# Fitting a nanobody to the helical face of an HPt domain

A helical surface that mixes charged, polar and greasy groups poses a problem of chemical matching. A binder must cover the nonpolar patches while replacing the water it strips from the polar ones. The target here, an HPt domain-containing protein from a Planctomycetota bacterium, presented such a face, with arginines and glutamines lying near glycines, a tyrosine and a histidine.

Target sequence: MGEDNRNPQEPIGSELVREDASFADIVVQFVEGLDGRLARMEEAMRAGDFEALRVAAHQLKGTGAGYGYPVLTERARELEQFAKSRTLDECANALAELKETCERVVVDANQ

Starting nanobody (VHH): QVQLVESGGGLVQPGGRLRLSCAASGFTSFLESIQWYRQSPGTERELVAAIFFLGGEVDYGDSVKGRFTISRDNAKTTVYLEMNSLKPEDTATYYCSADIFAPDYWGRGTQVTVSS

Here is the predicted structure of the unmutated complex.
Amino acid sequence: MGEDNRNPQEPIGSELVREDASFADIVVQFVEGLDGRLARMEEAMRAGDFEALRVAAHQLKGTGAGYGYPVLTERARELEQFAKSRTLDECANALAELKETCERVVVDANQ
Amino acid sequence: QVQLVESGGGLVQPGGRLRLSCAASGFTSFLESIQWYRQSPGTERELVAAIFFLGGEVDYGDSVKGRFTISRDNAKTTVYLEMNSLKPEDTATYYCSADIFAPDYWGRGTQVTVSS
């Protein structure tokens, strides 16, 4: 019954699936893996391990746009840059934005 | 079982060349990327090169751009790192890593030594 539950953040669908639905299965696997990627980044943050954080961000930067999520590549690029500079507060903010973006990701926004 | 086997390391003189191979097997899910990292004792590991299979992008660490080239064979089961103009600073253990949606997989590493 919550009216606030009826007005979620606009979902972000895959541009790849939108153009060619035959990619849906592989994009599902990518989307299902996002929680694991976020967990690795959060553990790196807790440990102060900027190298591990940079590696994880680099991997998502390299794959996001290919699965049809250019916004994920953009968020990961920002996090990677802050991890390279070892600026903890900026990394925390960038990771929070990446998490919020990941929560909006769906395979097909129109289906 | 996922396996990554590096080969091709060795001792080479400055200015020399080496080609590393990463043979990947045992994947039951889509392999997203193969990456090369290196590490010397007392240092953090450093990204050397990456190849991302969906979209076909490649990326290089700043210290190796223009000298190293990453590629894959036609079967897409082996990834190569061509290393040219090697410097003593390139001395390290080189590891390949495979990214499959969440957990990373790492090889055991191959030693590259560039001795002046």

All structures and binding effects were predicted by computer rather than measured. Residues are numbered sequentially along each chain, not by an antibody scheme.

At the start, the nanobody's CDR1 and CDR2 loops covered target I26, G62, T63, G66 and Y67. CDR3 reached target Q29, R37, R40 and Q59, while the framework met target E51, V55, H58 and R86. Every swap below was made in the nanobody, and each variant was compared with the baseline, the best design up to that point.

## 1. Positions 52 and 104

F52->N + D104->Y was predicted to be unfavorable for binding. In CDR2, F52 had rested on target G62 and T63. In CDR3, D104 had formed a salt bridge with target R40 and a hydrogen bond with target Q59. The variant could not be placed reliably, so its contacts were unknown, and either swap could have been responsible. The starting design remained the baseline.

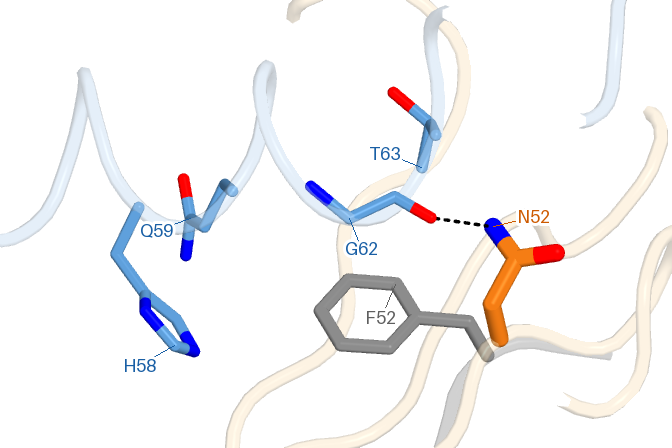
F52->N beside target H58, Q59, G62 and T63, with the old side chain gray, the new one orange and target residues blue. In every panel, a dashed line is a polar contact in that particular model; the text follows the consensus of the predictions, so the two can differ.

## 2. Position 54

The L54->T variant's predicted affinity sank below the baseline. L54 in CDR2 had packed against target G66 and Y67. No dependable pose emerged, but threonine is shorter and more polar than leucine and presumably covered this patch less well. Leucine stayed.

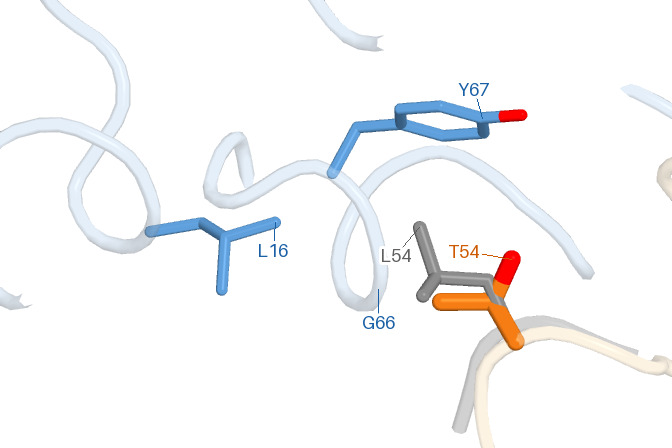
L54->T laid onto the earlier design's pose, near target L16, G66 and Y67.

## 3. Position 102

The computed verdict on A102->S was essentially unchanged binding. Both side chains at this CDR3 position only grazed target R40, so the added hydroxyl apparently had little to do. Elsewhere, binder S29 gained a hydrogen bond to target Q29, with no evident benefit. The swap was not kept.

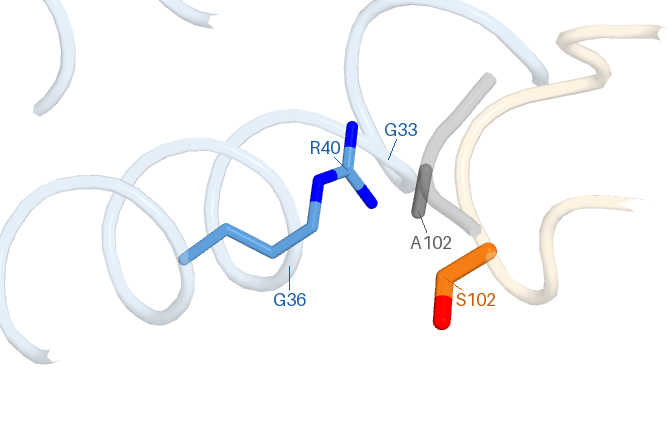
A102->S near target G33, G36 and R40.

## 4. Positions 52 and 97

F52->D + S97->I was flagged as much looser than the baseline in the prediction. It replaced the ring over target G62 and T63 with a charge, and enlarged a CDR3 residue that had only brushed target Q59. Burying a carboxylate is costly and isoleucine may have crowded its neighbors, but without a reliable pose both ideas remained conjecture. The pair was discarded.

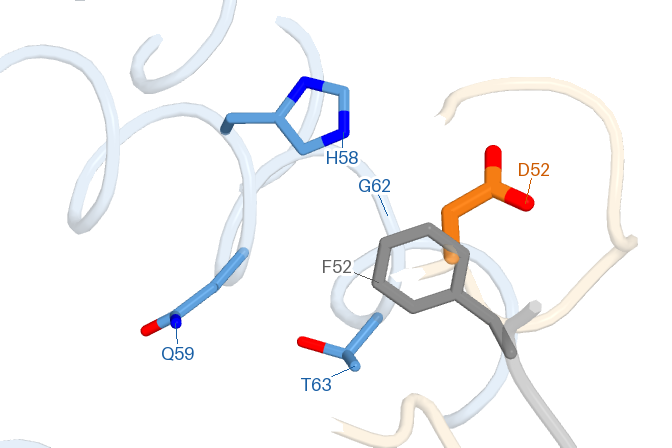
F52->D beside target H58, Q59, G62 and T63.

## 5. Positions 52 and 99

F52->L + D99->T was predicted to be strongly unfavorable for binding. Leucine kept position 52 nonpolar but lacked the flat ring that had covered target G62 and T63. Threonine removed the charge with which D99, in CDR3, had paired with target R37. No credible complex emerged to separate the two effects, and the baseline stood.

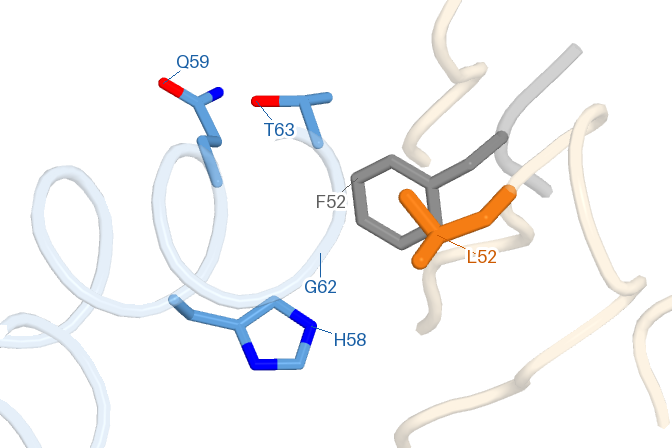
F52->L beside target H58, Q59, G62 and T63.

## 6. Positions 32 and 97

The modelled affinity of E32->D + S97->D fell below the baseline. In CDR1, E32 had formed a salt bridge with target R37 and packed on target T63 and Y67. One swap shortened that acid, while the other added an acid at a position bordering target Q59. The pose was too uncertain to show which mattered, and neither was kept.

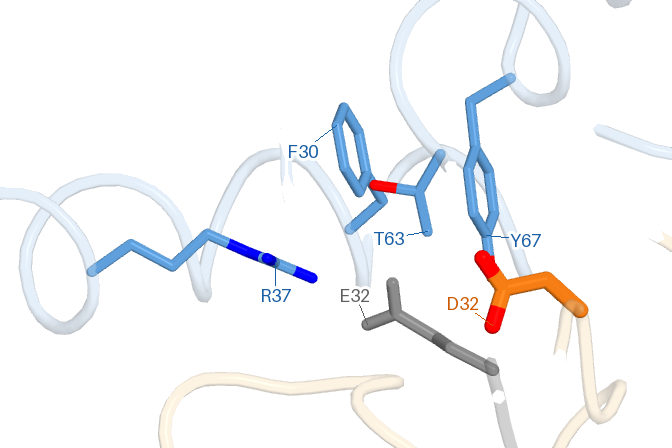
E32->D among target F30, R37, T63 and Y67.

## 7. Positions 29 and 101

For S29->P + F101->K, the computed verdict was reduced binding. Binder S29 in CDR1 had scarcely met target Q29. F101 in CDR3 had packed against target Q29, F30 and Y67, with its backbone hydrogen-bonded to target R37. Lysine may have been repelled by that arginine, or proline may have distorted CDR1, but no trustworthy pose was available to decide. The pair was dropped.

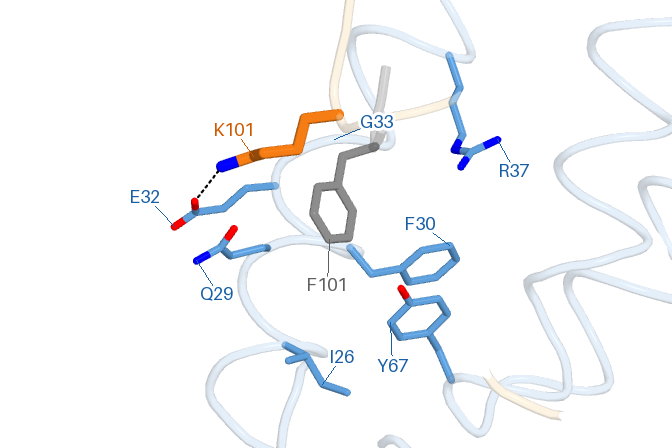
F101->K among target I26, Q29, F30, E32, G33, R37 and Y67.

## 8. Positions 52 and 101

F52->W + F101->N was flagged as far tighter than the baseline in the prediction. W52 kept the packing on target G62 and T63, extended it to target H58, and hydrogen-bonded to target T63 and the backbone of target Q59. N101 traded the old ring's packing for hydrogen bonds to target R37 and the backbone of target Q29. Meanwhile, binder E32 lost its salt bridge with target R37 and gained a hydrogen bond to target Y67.

Glycine has no side chain, so it leaves a stretch of helix open to a broad ring. That could explain why tryptophan featured in a gain while asparagine, aspartate and leucine at 52 featured in losses. None was tested alone, however, and the credit belonged to the pair, which became the new baseline.

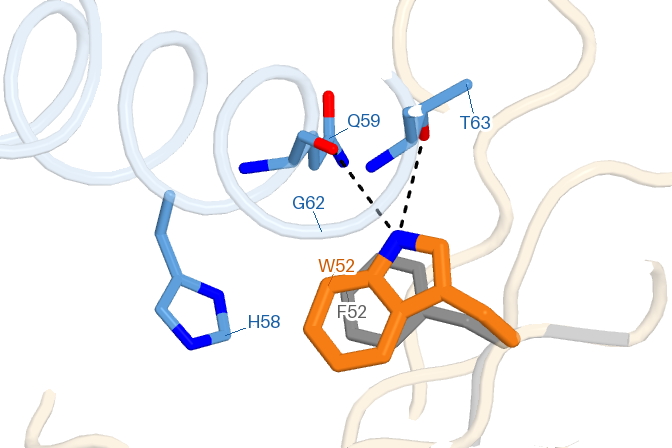
F52->W beside target H58, Q59, G62 and T63.

## 9. Positions 32 and 101

E32->P + N101->K was predicted to be highly unfavorable for binding. It replaced the side chain bonded to target Y67 and the amide bonded to target Q29 and R37. The resulting pose was unreliable. Lysine at 101 had again accompanied a loss, consistent with repulsion by target R37, though again alongside a proline in CDR1. The baseline was retained.

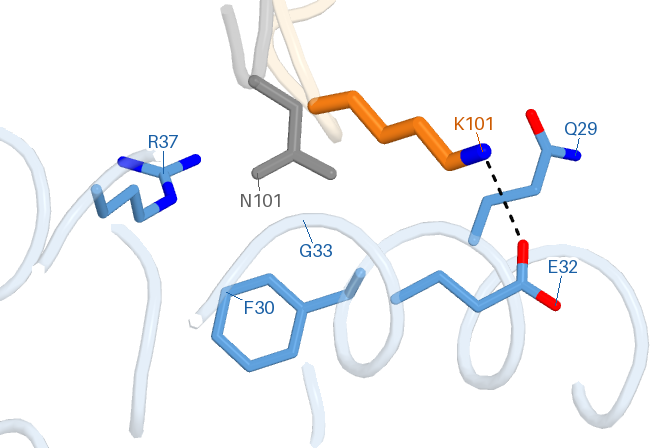
N101->K among target Q29, F30, E32, G33 and R37.

## 10. Positions 102 and 104

The expected affinity of A102->G + D104->N rose above the baseline. G102 preserved a backbone hydrogen bond to target R40, and N104 preserved the hydrogen bond to target Q59. In this baseline D104 no longer had its salt bridge with target R40, so its charge may have been dispensable. New packing appeared between binder Q35 and target Q59, and between binder P103 and target R40, perhaps because CDR3 settled differently. Both swaps were carried forward, their separate contributions unknown.

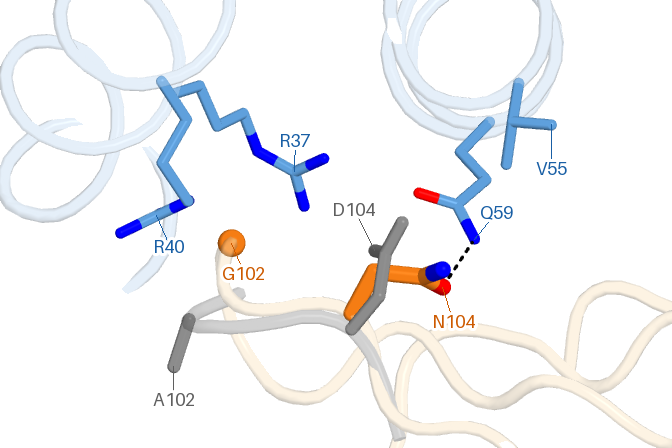
D104->N and A102->G near target R37, R40, V55 and Q59.

## 11. Position 99

The predicted verdict on D99->N was greatly reduced binding. Asparagine still packed on target Q59 and hydrogen-bonded to it and to target R37, but it could not form aspartate's salt bridge with the arginine. Binder W106 also lost its packing on target V55.

Binder E32 regained a salt bridge with target R37, and binder F30 packed on target I26 and Y67, yet these did not compensate. Since the swap barely altered side-chain size, the charge at 99 was probably what mattered. Aspartate stayed.

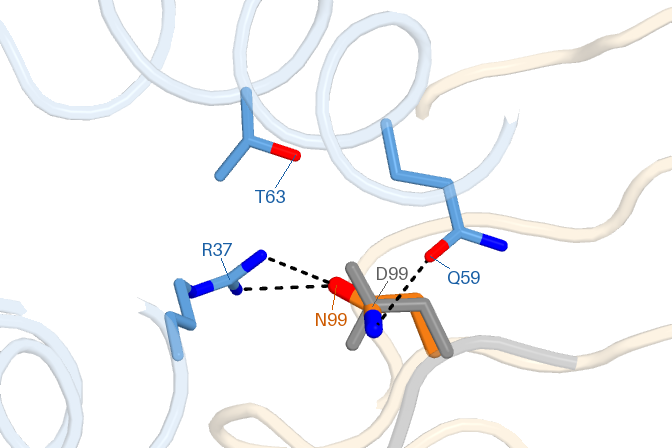
D99->N beside target R37, Q59 and T63.

## 12. Positions 32 and 33

E32->G + S33->A was flagged as much looser than the baseline in the modelling. Glycine removed the side chain that had packed on and hydrogen-bonded to target Y67. Alanine removed a CDR1 hydroxyl at the edge of target Q59. Lost contact or a floppier loop could have been the cause, but the variant had no reliable placement and was set aside.

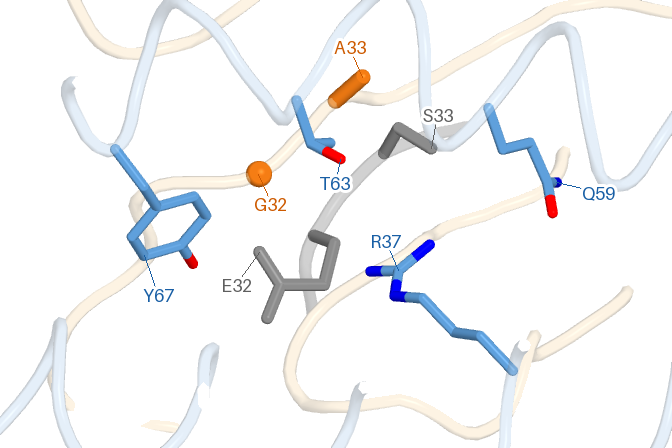
E32->G and S33->A near target R37, Q59, T63 and Y67.

## 13. Position 33

S33->D was predicted to be strongly unfavorable for binding. Serine had only skimmed target Q59, and aspartate made similarly faint contact with target Q59 and T63. However, binder Q35 lost its hydrogen bond to target Q59. The carboxylate plausibly disturbed that polar network without finding a partner of its own, a reminder that a residue with little direct contact can still matter. Serine stayed.

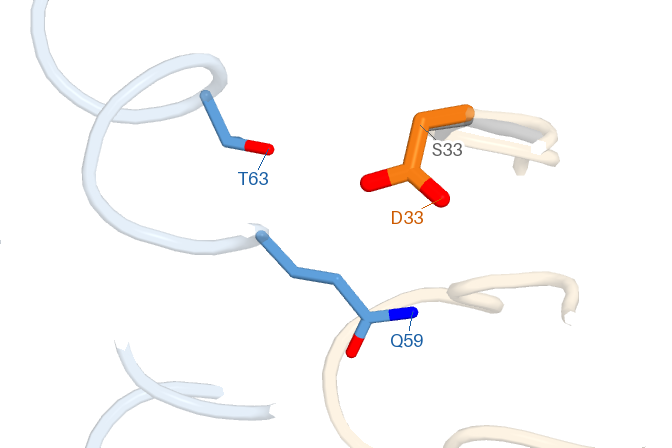
S33->D beside target Q59 and T63.

## 14. Position 32

The E32->D variant's modelled affinity stayed about level with the baseline. Aspartate kept the hydrogen bond and packing with target Y67, and added packing on target T63 and a salt bridge with target R37. The extra contacts brought no clear gain, so E32 was retained. This hinted that S97->D had caused the loss in variant 6, although the baseline had changed since then.

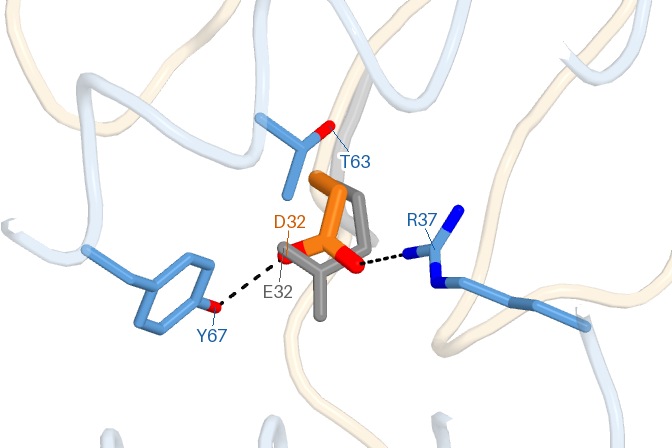
E32->D beside target R37, T63 and Y67.

## 15. Position 103

The computed verdict on P103->S was improved binding. Proline at this CDR3 position had packed on target R40, whereas serine hardly reached it, so the contacts did not explain the gain. Removing proline's backbone constraint may have let the loop relax. This variant became the baseline.

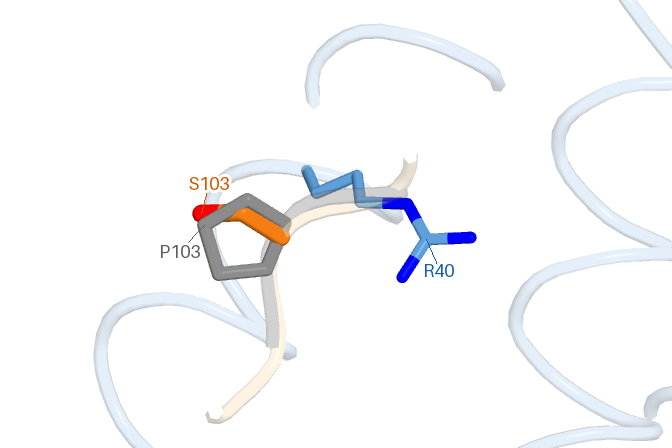
P103->S beside target R40.

## 16. Positions 54 and 99

L54->G + D99->S was flagged as far looser than the baseline in the prediction. It removed the leucine that packed on target I26, G66 and Y67, along with the aspartate that paired with target R37 and packed on target Q59. No convincing pose emerged, but the loss agreed with the single swaps at both positions. The baseline was kept.

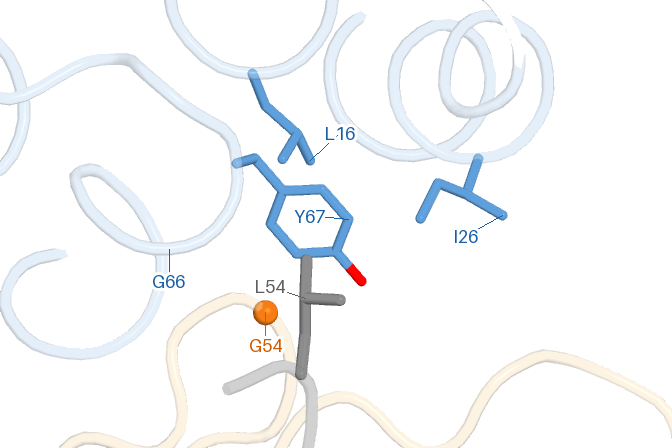
L54->G near target L16, I26, G66 and Y67.

## What this target wants from a binder

The best design was variant 15, which carried F52->W + F101->N + A102->G + P103->S + D104->N. It was predicted to bind far better than the start, with a confidently modelled interface.

Its sequence: QVQLVESGGGLVQPGGRLRLSCAASGFTSFLESIQWYRQSPGTERELVAAIWFLGGEVDYGDSVKGRFTISRDNAKTTVYLEMNSLKPEDTATYYCSADINGSNYWGRGTQVTVSS

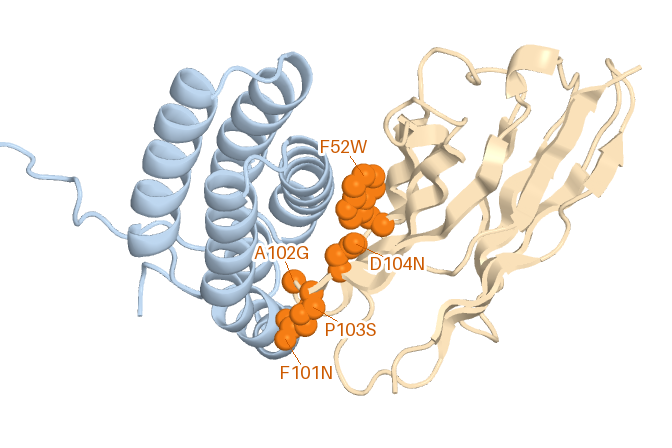
The final complex, with the target pale blue, the binder pale orange and side chains that differ from the start as orange spheres.

The predictions favored an acid at binder position 99 facing target R37, and a sizeable nonpolar side chain, leucine, at 54 over target I26, G66 and Y67. They also favored tryptophan at 52 across target H58, G62 and T63, a gain obtained together with asparagine at 101, whose own bonds were not prominent in the final interface. At 32, either acid served against target Y67.

Around target Q59, the predictions favored neutral hydrogen-bonding partners, binder Q35 and N104, with serine kept at 33. Near target R40, they favored small residues at 102 and 103, with the contact coming from the backbone of G102. The framework's contacts were never varied: binder Y37 on target V55, E44 with target R86, R45 with target E51 and R54, and L47 on target H58. Nor was binder D59 in CDR2, which hydrogen-bonded to target H58.

The clearest changes to avoid, each predicted to hurt on its own, were neutralizing 99, shrinking 54 and placing an acid at 33. Non-aromatic residues at 52, lysine at 101, proline or glycine at 32, and larger residues at 97 were also disfavored, though only in paired swaps.